The starting design is a 125-residue nanobody (VHH) modelled against a largely helical site on a DUF1016 family protein from a Nitrospirota bacterium. All structures and binding outcomes here are computed, and none has been measured.

Target sequence, possibly a single domain of the protein: MPKANVQPLKAPDYQNLVDSIKQEITKTQDELQKQKAICYWKIGRHIAKHFLNYQGKSGYNQRLYARLTLDLKIDERTLQLTVKFHKSFPIPAARSELNCEAPVS

Starting nanobody: QVQLVESGGGSVQAGGSLRLSCAASGQTFRIALMGWFRQAPGKEREGVAALFTSDGAPYYADSVKGRFTVSLDNAKNTVYLQMNSLKPEDTALYYCAALSISGGVGDLGGPDLYWGQGTQVTVSA

Backbone model:
């Protein structure tokens, strides 16, 4: 650890600099977090829509999750959770309005 | 890990109001979405209201639009559900839920879904 090389700064506005950098990092993290949640919701929508085309096929859902896990390397629990998320969370009034726009300045 | 504690349930007459609270603790900075669900006897659990914690953008089930308001107090990591103009069909066990997301930029990460134990809302005619 280079502790011997780090000196305190005597700049009257240094804390403002620190706060500004933290704010930019936090803003970006918040925007990405929202976009990831939207992505999961849309993944669940795709899977749920696929199930509508295969209604009444016994055992198909479990085979589908197993195949998707293998092909996408996303664990089965996560895939099942995206479907629960899509069906359960009340974003239906905004499903077509869910914004997948990347956060931009 | 995230823990959710609900409160504010009770019994009211039709037309009345209740306010539910859900306090989140633990790694709350990873929570991307918080919301409310309900389950009536003999029915499937359904989503009621939710919001993104980053900007407070709310979403509602059609059955509760205009009557219920979801809100967030970021300082307390607490989501609220203000329920107005209550109807007997709103009678249910109400659950708080939170979607937590790990992982960094360029990584989809691991979503986790956390649930409270539920608070009963009973609306009599």
């Amino acid at each position: 650890m280079p502790k011997a090389n780090v000196q305190p700064l005597k700049a009257p506005d240094y804390q403002n600099l620190v706060d500004s950098i933290k704010q930019e990092i936090t803003k970006t993290q918040d925007e990405l977090q929202k976009q990831k949640a939207i992505c999961y919701w849309k993944i669940g929508r795709h899977i749920a829509k696929h199930f509508l085309n295969y209604q009444g096929k016994s055992g198909y859902n479990q085979r589908l999750y197993a195949r998707l896990t293998l092909d996408l390397k996303i664990d089965e629990r996560t895939l099942q959770l995206t479907v629960k998320f899509h069906k359960s969370f009340p974003i239906p009034a905004a499903r077509s309005e869910l914004n997948c726009e990347a956060p931009v300045s | 890990q995230v823990q959710l504690v609900e409160s504010g349930g009770g019994s009211v007459q039709a037309g009345g109001s209740l306010r539910l609270s859900c306090a989140a603790s633990g790694q709350t900075f990873r929570i991307a979405l918080m919301g409310w669900f309900r389950q009536a006897p003999g029915k499937e659990r359904e989503g009621v209201a939710a919001l993104f914690t980053s900007d407070g953008a709310p979403y509602y089930a059609d059955s509760v639009k205009g009557r219920f308001t979801v809100s967030l107090d970021n300082a307390k990591n607490t989501v609220y559900l203000q329920m107005n103009s209550l109807k007997p069909e709103d009678t249910a066990l109400y659950y708080c839920a939170a979607l937590s997301i790990s992982g960094g930029v360029g990584d989809l990460g691991g979503p986790d879904l956390y649930w409270g134990q539920g608070t009963q809302v009973t609306v009599s005619a």

Residues are numbered sequentially along each chain, without an antibody numbering scheme. The binder's long CDR3 lies across target K36 and Y40, hydrogen-bonding to both through its backbone, and its D112 forms a salt bridge with target R77. Binder L33, F37, L99 and L113 gather around the hydrophobic patch formed by target L81, F85 and F89. The CDR1 backbone bonds to target Q33, while CDR2 meets target K34 through F52 and D55.

Each mutant is built on the working design, the best so far, and compared with it. Replacements always refer to the binder.

## Mutant 1

G103S/V105G/L113I is predicted to be inconsequential for binding. All three replacements lie in CDR3. Position 103 loses its backbone hydrogen bond to target K36, as does binder D107, and glycine at 105 gives up target L32. I113 keeps target L81 and trades F89 for F85, while binder I101 gains target Q33. Gains and losses may cancel, and the starting sequence remains the working design.

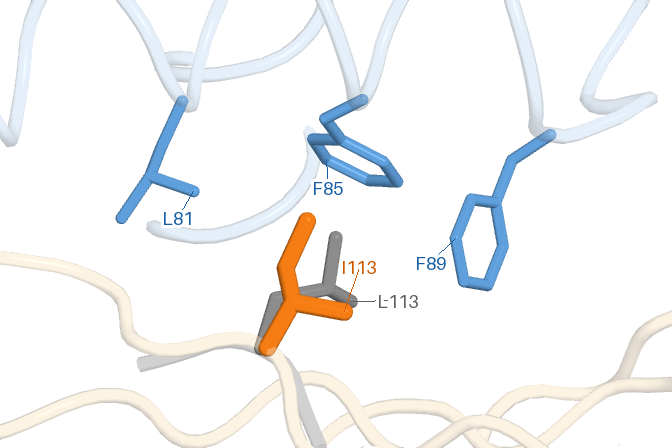
L113I beside target L81, F85 and F89, with the old side chain gray, the new one orange and target residues blue. These views use one predicted model apiece and draw its polar contacts as dashes; a bond that most other predictions lack is treated as absent in the text.

## Mutant 2

The computed effect of L33I/G104V/L113S is strongly unfavorable. The model finds no reliable pose, so only the old contacts offer clues. Serine removes much of the hydrophobic bulk that L113 set against target L81 and F89. Valine may restrict the backbone with which G104 bonded to target K36, and isoleucine reshapes the CDR1 contact with target F85 and F89. No single cause can be identified, and the mutant is dropped.

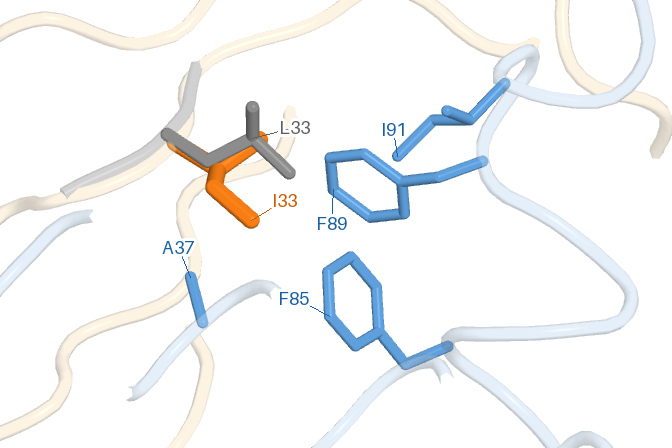
L33I near target A37, F85, F89 and I91, with the mutant laid onto the earlier design's pose.

## Mutant 3

Given A57D/V105F/P111M, the model expects improved binding. In CDR2, A57 only grazed target K34, whereas D57 forms a salt bridge with target R95, which also bonds to the backbone of binder P58. In CDR3, flexible M111 keeps proline's contacts with target Y40 and L81 and reaches T82 and F85 in place of T78, adding a backbone bond to target R77. F105 leaves target L32 and only skims K36.

The charge pair and deeper hydrophobic packing are plausible sources of the gain, though neither is tested alone. All three replacements enter the working design.

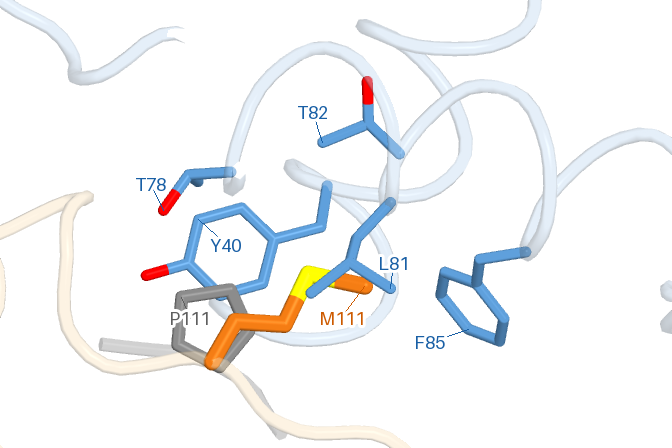
P111M among target Y40, T78, L81, T82 and F85.

## Mutant 4

G103Y/G110P/L113I likely makes a tighter binder than the working design. G103 offered only a backbone bond to target K36. Tyrosine instead lies against target Q29, D30 and Q33 and hydrogen-bonds to D30, a stretch of helix suited to a flat ring with a polar tip. Nearby, binder S102 now bonds to target K36 and binder F105 reaches target I25.

P110 makes little contact but may stiffen the loop, and I113 shifts from target F89 to L81. The three CDR3 replacements are carried forward together.

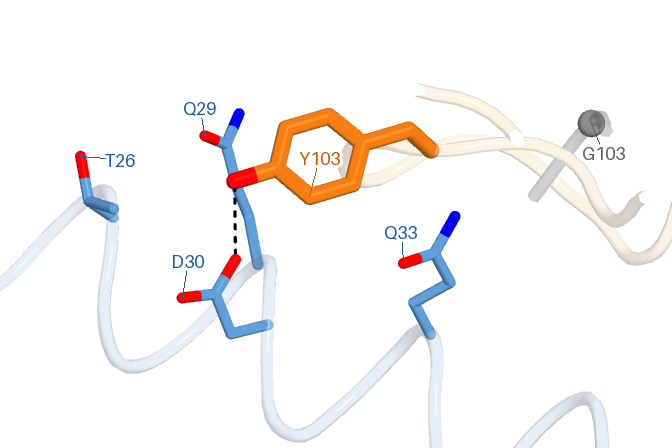
G103Y against target T26, Q29, D30 and Q33, with the old binder laid onto the new pose.

## Mutant 5

For R30S/L33I/S102P, the predicted verdict is no real change. Position 30 bonds to target Q33 through its backbone, which serine does just as arginine did. P102 replaces serine's hydrogen bond to target K36 with a backbone one. I33 keeps target F85 and F89 and picks up A37 as binder L99 lets go of it. With the interface largely preserved, the working design stays as it is.

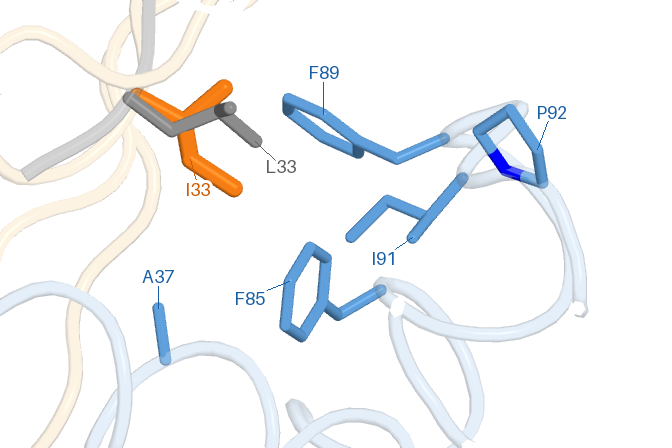
L33I beside target A37, F85, F89, I91 and P92.

## Mutant 6

L99Y/G104M/M111Y has a strongly unfavorable computed effect, and no dependable pose emerges. L99 and M111 both rested against target F85, where two rigid tyrosines may not fit. G104, which bonded to target K36, is also replaced, as it was in mutant 2. Both results are consistent with a need for glycine there, without proving it. The mutant is discarded.

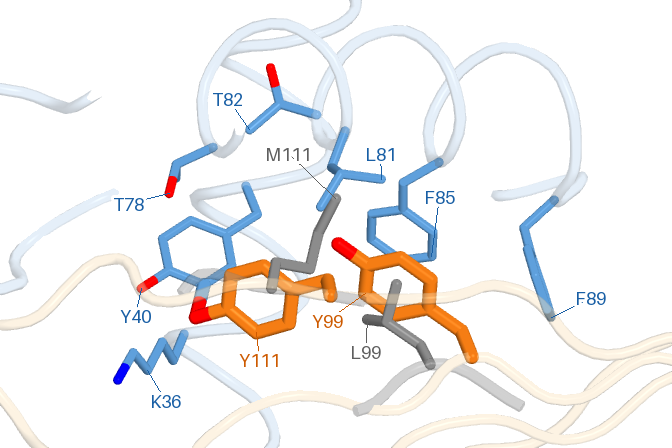
M111Y and L99Y with target K36, Y40, T78, L81, T82, F85 and F89.

## Mutant 7

With S54T/S102P, the model expects essentially unaltered binding. In CDR2, threonine keeps serine's contact with target D30, adds a hydrogen bond to its backbone and touches target Q33. P102 again holds target K36 through the backbone. However, binder F29 and G106 lose their bonds to target Q33 and K36 respectively, which may offset the additions. Neither replacement is kept.

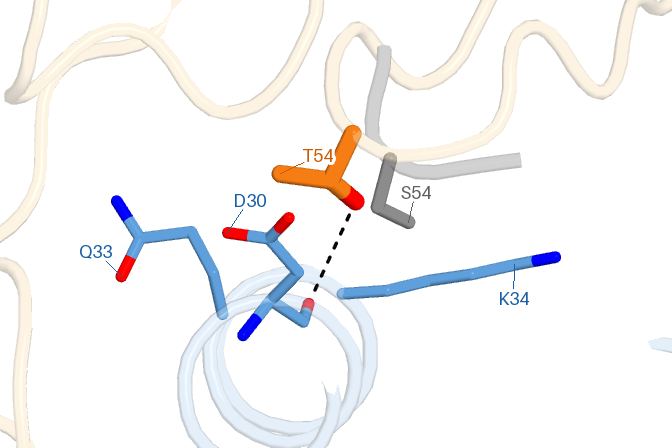
S54T next to target D30, Q33 and K34.

## Mutant 8

L33I/P58A is predicted to tighten binding. The contacts do not explain why: I33 sits on target F85 and F89 as leucine did, position 58 in CDR2 has no lasting contact before or after, and binder L99 loses target A37. A subtle change in fit or loop shape is possible, but L33I also appeared in mutants 2 and 5 without a gain. Both replacements join the working design.

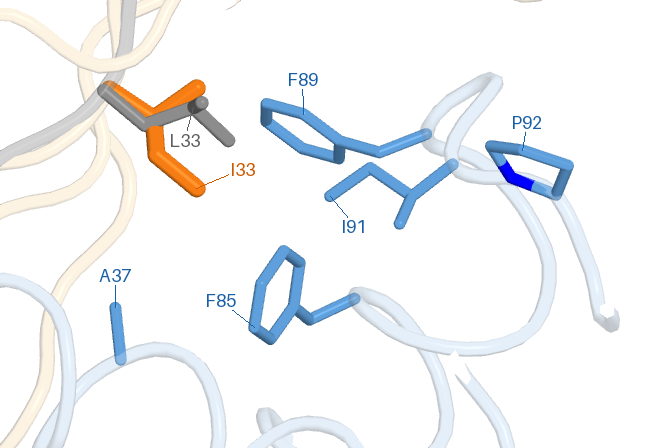
L33I with target A37, F85, F89, I91 and P92.

## Mutant 9

F29Y/Y59F/Y103T is predicted to be detrimental. Threonine is too short to reproduce tyrosine's packing on target Q29, D30 and Q33 or its bond to D30. In CDR2, removing the hydroxyl of Y59 costs a hydrogen bond to target R95, although F59 spreads over target F89, P90, I91 and P92. Y29 preserves the backbone bond to target Q33. The lost tyrosine contacts probably outweigh the new packing, and the working design stands.

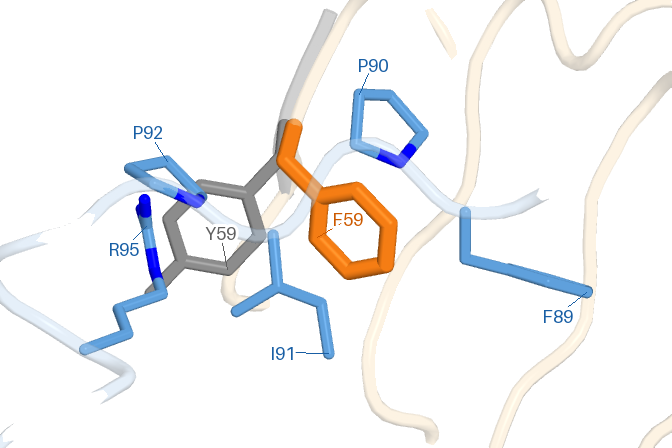
Y59F near target F89, P90, I91, P92 and R95.

## Mutant 10

The modelled effect of D57E/Y103R/G106L is unfavorable. R103 looks well matched, with a salt bridge to target D30 and hydrogen bonds to target Q29 and Q33. Yet E57 retains only target K34 of the two salt-bridge partners aspartate had, losing R95, and L106 gives up glycine's backbone bond to target K36. An attractive new charge pair does not guarantee a better design, and the mutant is set aside.

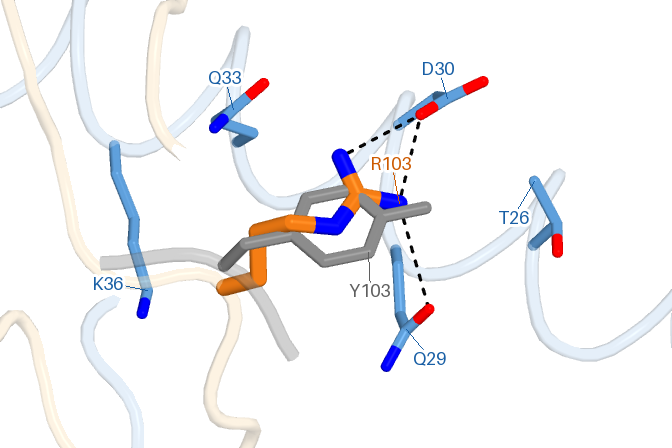
Y103R with target T26, Q29, D30, Q33 and K36.

## Mutant 11

Given Y103H/L108W/D112W, the model expects diminished binding. Histidine abandons tyrosine's site on the helix and merely brushes target K36. W112 cannot form the salt bridge that aspartate made with target R77. W108 keeps leucine's contacts with target K36, C39 and Y40 and extends to target I74 and A102, but this extra surface apparently does not compensate. None of these CDR3 replacements is retained.

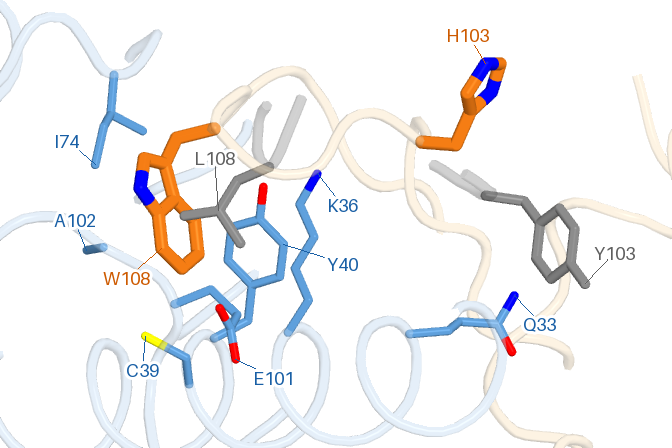
L108W and Y103H with target Q33, K36, C39, Y40, I74 and A102.

## Mutant 12

I33W/I101Y/I113V likely makes a much looser binder, one that the model cannot place with confidence. I33 and I113 both met target F85 and F89, while I101 lay against target K36, A37 and Y40. Two large aromatics may crowd these central sites, and valine may leave a gap. The working design keeps all three isoleucines.

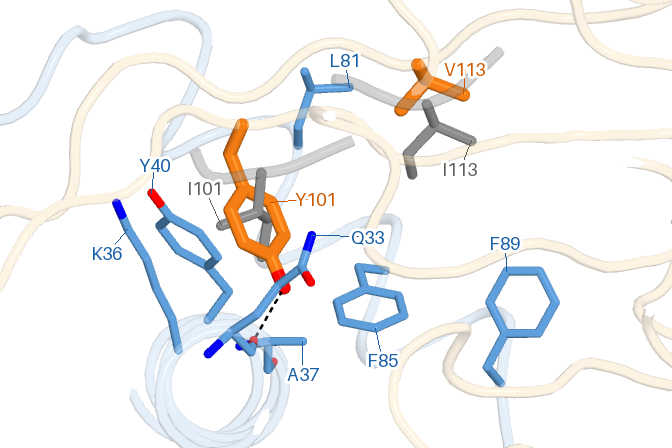
I101Y and I113V with target K36, A37, Y40, L81, F85 and F89.

## Mutant 13

A32S/I33V/I101T comes out as detrimental in the prediction. V33 keeps target F89 but no longer reaches F85, and T101 keeps target A37 and Y40 but loses K36. S32 still touches target Q33, while binder D57 and Y59 lose their polar links to target R95. Read alongside mutant 12, this suggests that positions 33 and 101 prefer medium-sized hydrophobic side chains. The mutant is not adopted.

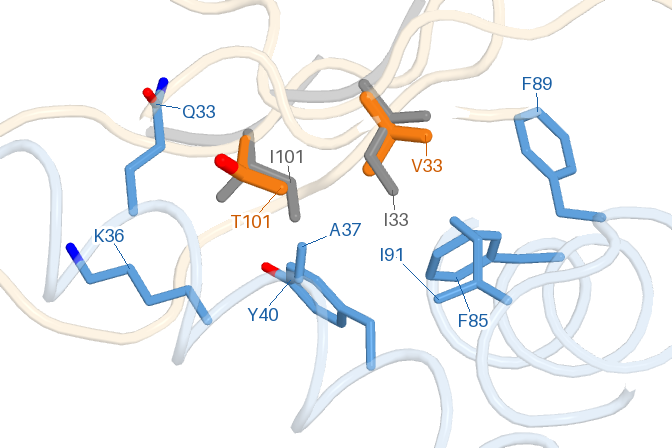
I101T and I33V with target K36, A37, Y40, F85 and F89.

## Mutant 14

For S54W/S102Y/P110R, the computed effect is severely unfavorable, with no trustworthy pose. The two serines sat close to target D30 and K36. Modest replacements at those positions were tolerated in mutant 7, so bulk may be the difficulty here. Arginine also removes whatever rigidity P110 gave CDR3. The working design is unchanged.

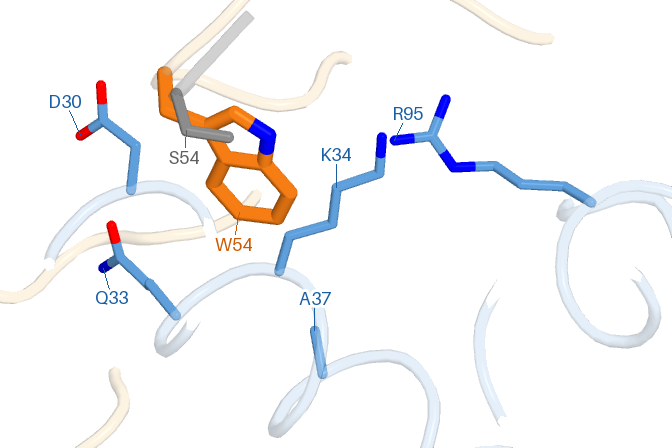
S54W near target D30, Q33, K34, A37 and R95.

## Mutant 15

With S102W/Y103L, the model expects reduced binding. W102 still reaches target K36 through its backbone, so a large residue here does not by itself prevent a pose. L103 touches only target Q33, lacking both the ring and the hydroxyl that engaged target Q29 and D30. Binder F29 and R30 also lose their backbone bonds to target Q33. The shrunken footprint on this helix may explain the decline, and the mutant is dropped.

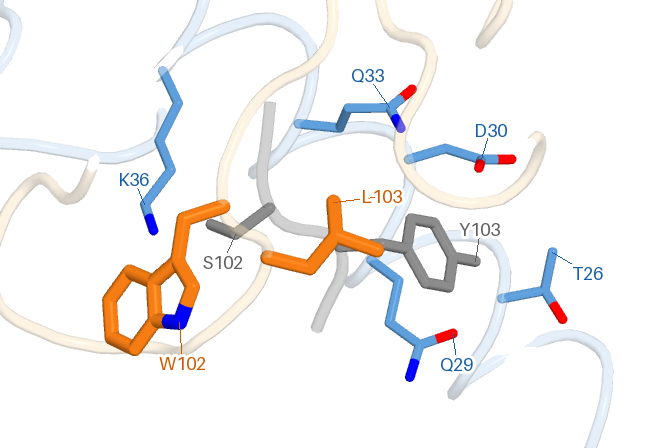
Y103L and S102W with target T26, Q29, D30, Q33 and K36.

## Mutant 16

I101P/L108E is predicted to loosen binding greatly. Charged E108 makes no stable contact where leucine covered target K36, C39 and Y40. P101 loses target A37 and constrains the CDR3 backbone, and binder Y103 comes away from target Q29 and D30. The damage seems to spread along the loop, so neither replacement goes forward.

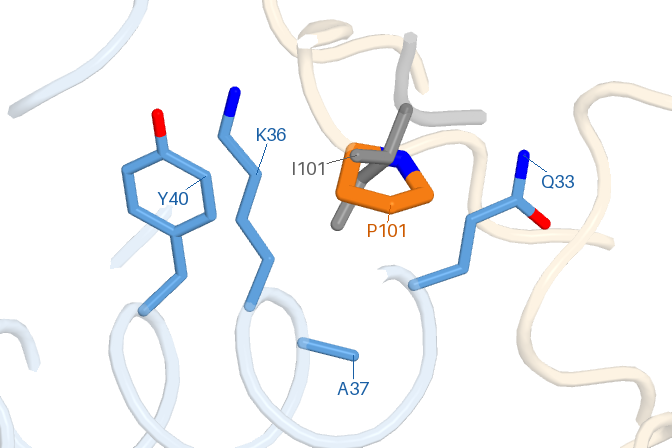
I101P beside target Q33, K36, A37 and Y40.

## Mutant 17

The predicted verdict on F29H/G109V is strongly detrimental. H29 maintains the backbone bond to target Q33, but V109 loses glycine's backbone bond to target Y40. Farther along CDR3, binder S102, Y103 and F105 each lose a contact with the target. Branched valine may be unable to adopt the shape glycine takes in this loop. The working design is kept.

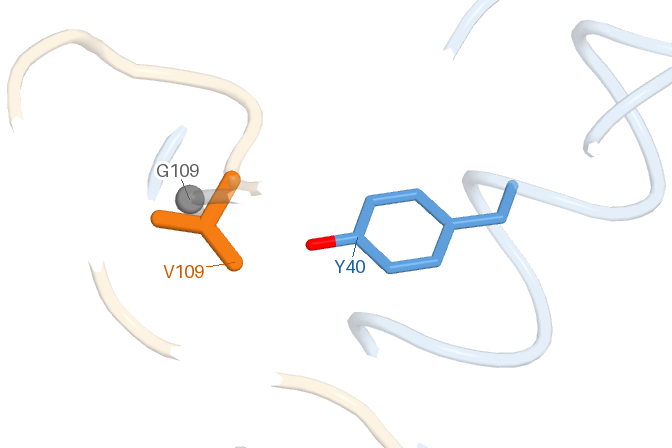
G109V next to target Y40.

## Mutant 18

A50V/I101E has an unfavorable modelled effect. In CDR2, V50 adds target F89 to alanine's contact with target P90. E101 bonds to the backbone of target A37 and still touches Y40, but loses isoleucine's packing on K36 and A37. Binder Y103 also loses its bond to target D30. Placing a charge against this largely nonpolar surface probably costs more than it returns, and the mutant is discarded.

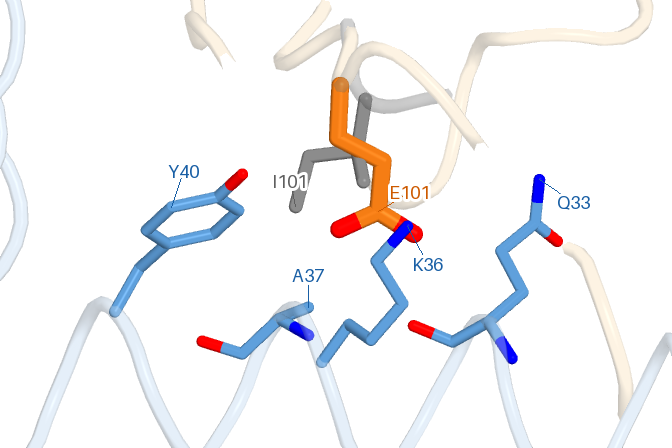
I101E beside target Q33, K36, A37 and Y40.

## Mutant 19

Given I31K/A32S, the model expects greatly diminished binding. In CDR1, K31 gains a backbone bond to target Q33, but binder F29 loses its own, and S32 retains little of alanine's packing there. Binder Y103 stops packing on target D30, and binder D107 loses its bond to target K36. These shifts only partly explain so large a drop. Neither replacement is kept.

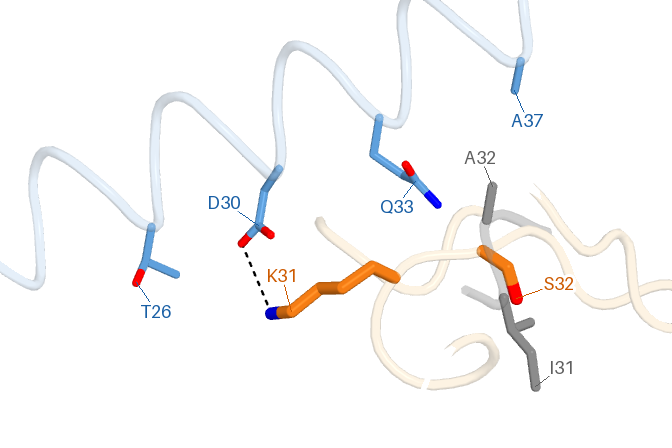
A32S and I31K with target T26, D30, Q33 and A37.

## The resulting design

The best design overall is mutant 8, which carries L33I/A57D/P58A/G103Y/V105F/G110P/P111M/L113I. It is predicted to bind far better than the starting design, with moderate confidence in its modelled interface.

Final sequence: QVQLVESGGGSVQAGGSLRLSCAASGQTFRIAIMGWFRQAPGKEREGVAALFTSDGDAYYADSVKGRFTVSLDNAKNTVYLQMNSLKPEDTALYYCAALSISYGFGDLGPMDIYWGQGTQVTVSA

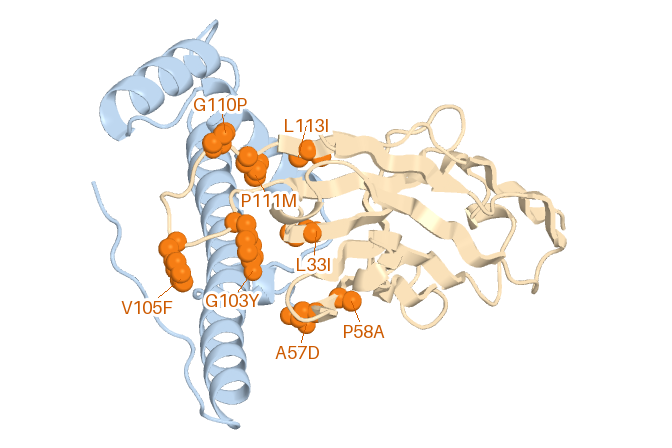
The whole final complex, with the target pale blue, the binder pale orange and side chains that differ from the start as orange spheres.

Since replacements were always tested in groups, the preferences of individual positions are inferences. At the core, the predictions favor medium-sized hydrophobic side chains. Binder I33, L99, M111 and I113 surround target F85, framework F37 helps cover target F89, and binder I101 and L108 flank target K36 and Y40. Along the helix from target I25 to Q33, they favor aromatics: binder F105 for packing and Y103 for both packing and a hydrogen bond to target D30.

Around the edge, the predictions favor acidic residues facing the target's basic ones, with binder D55 and D57 at target K34, D57 also at R95, and D112 at R77. The hydroxyl of binder Y59 adds a bond to target R95. Backbone hydrogen bonds hold target Q33, K36 and Y40, and glycines at binder positions 104, 106 and 109 appear to support those made by CDR3.

The predictions argue against replacing those glycines or Y103, crowding the core with large aromatics, shrinking binder position 33 or 101, and putting a charge at 101 or 108.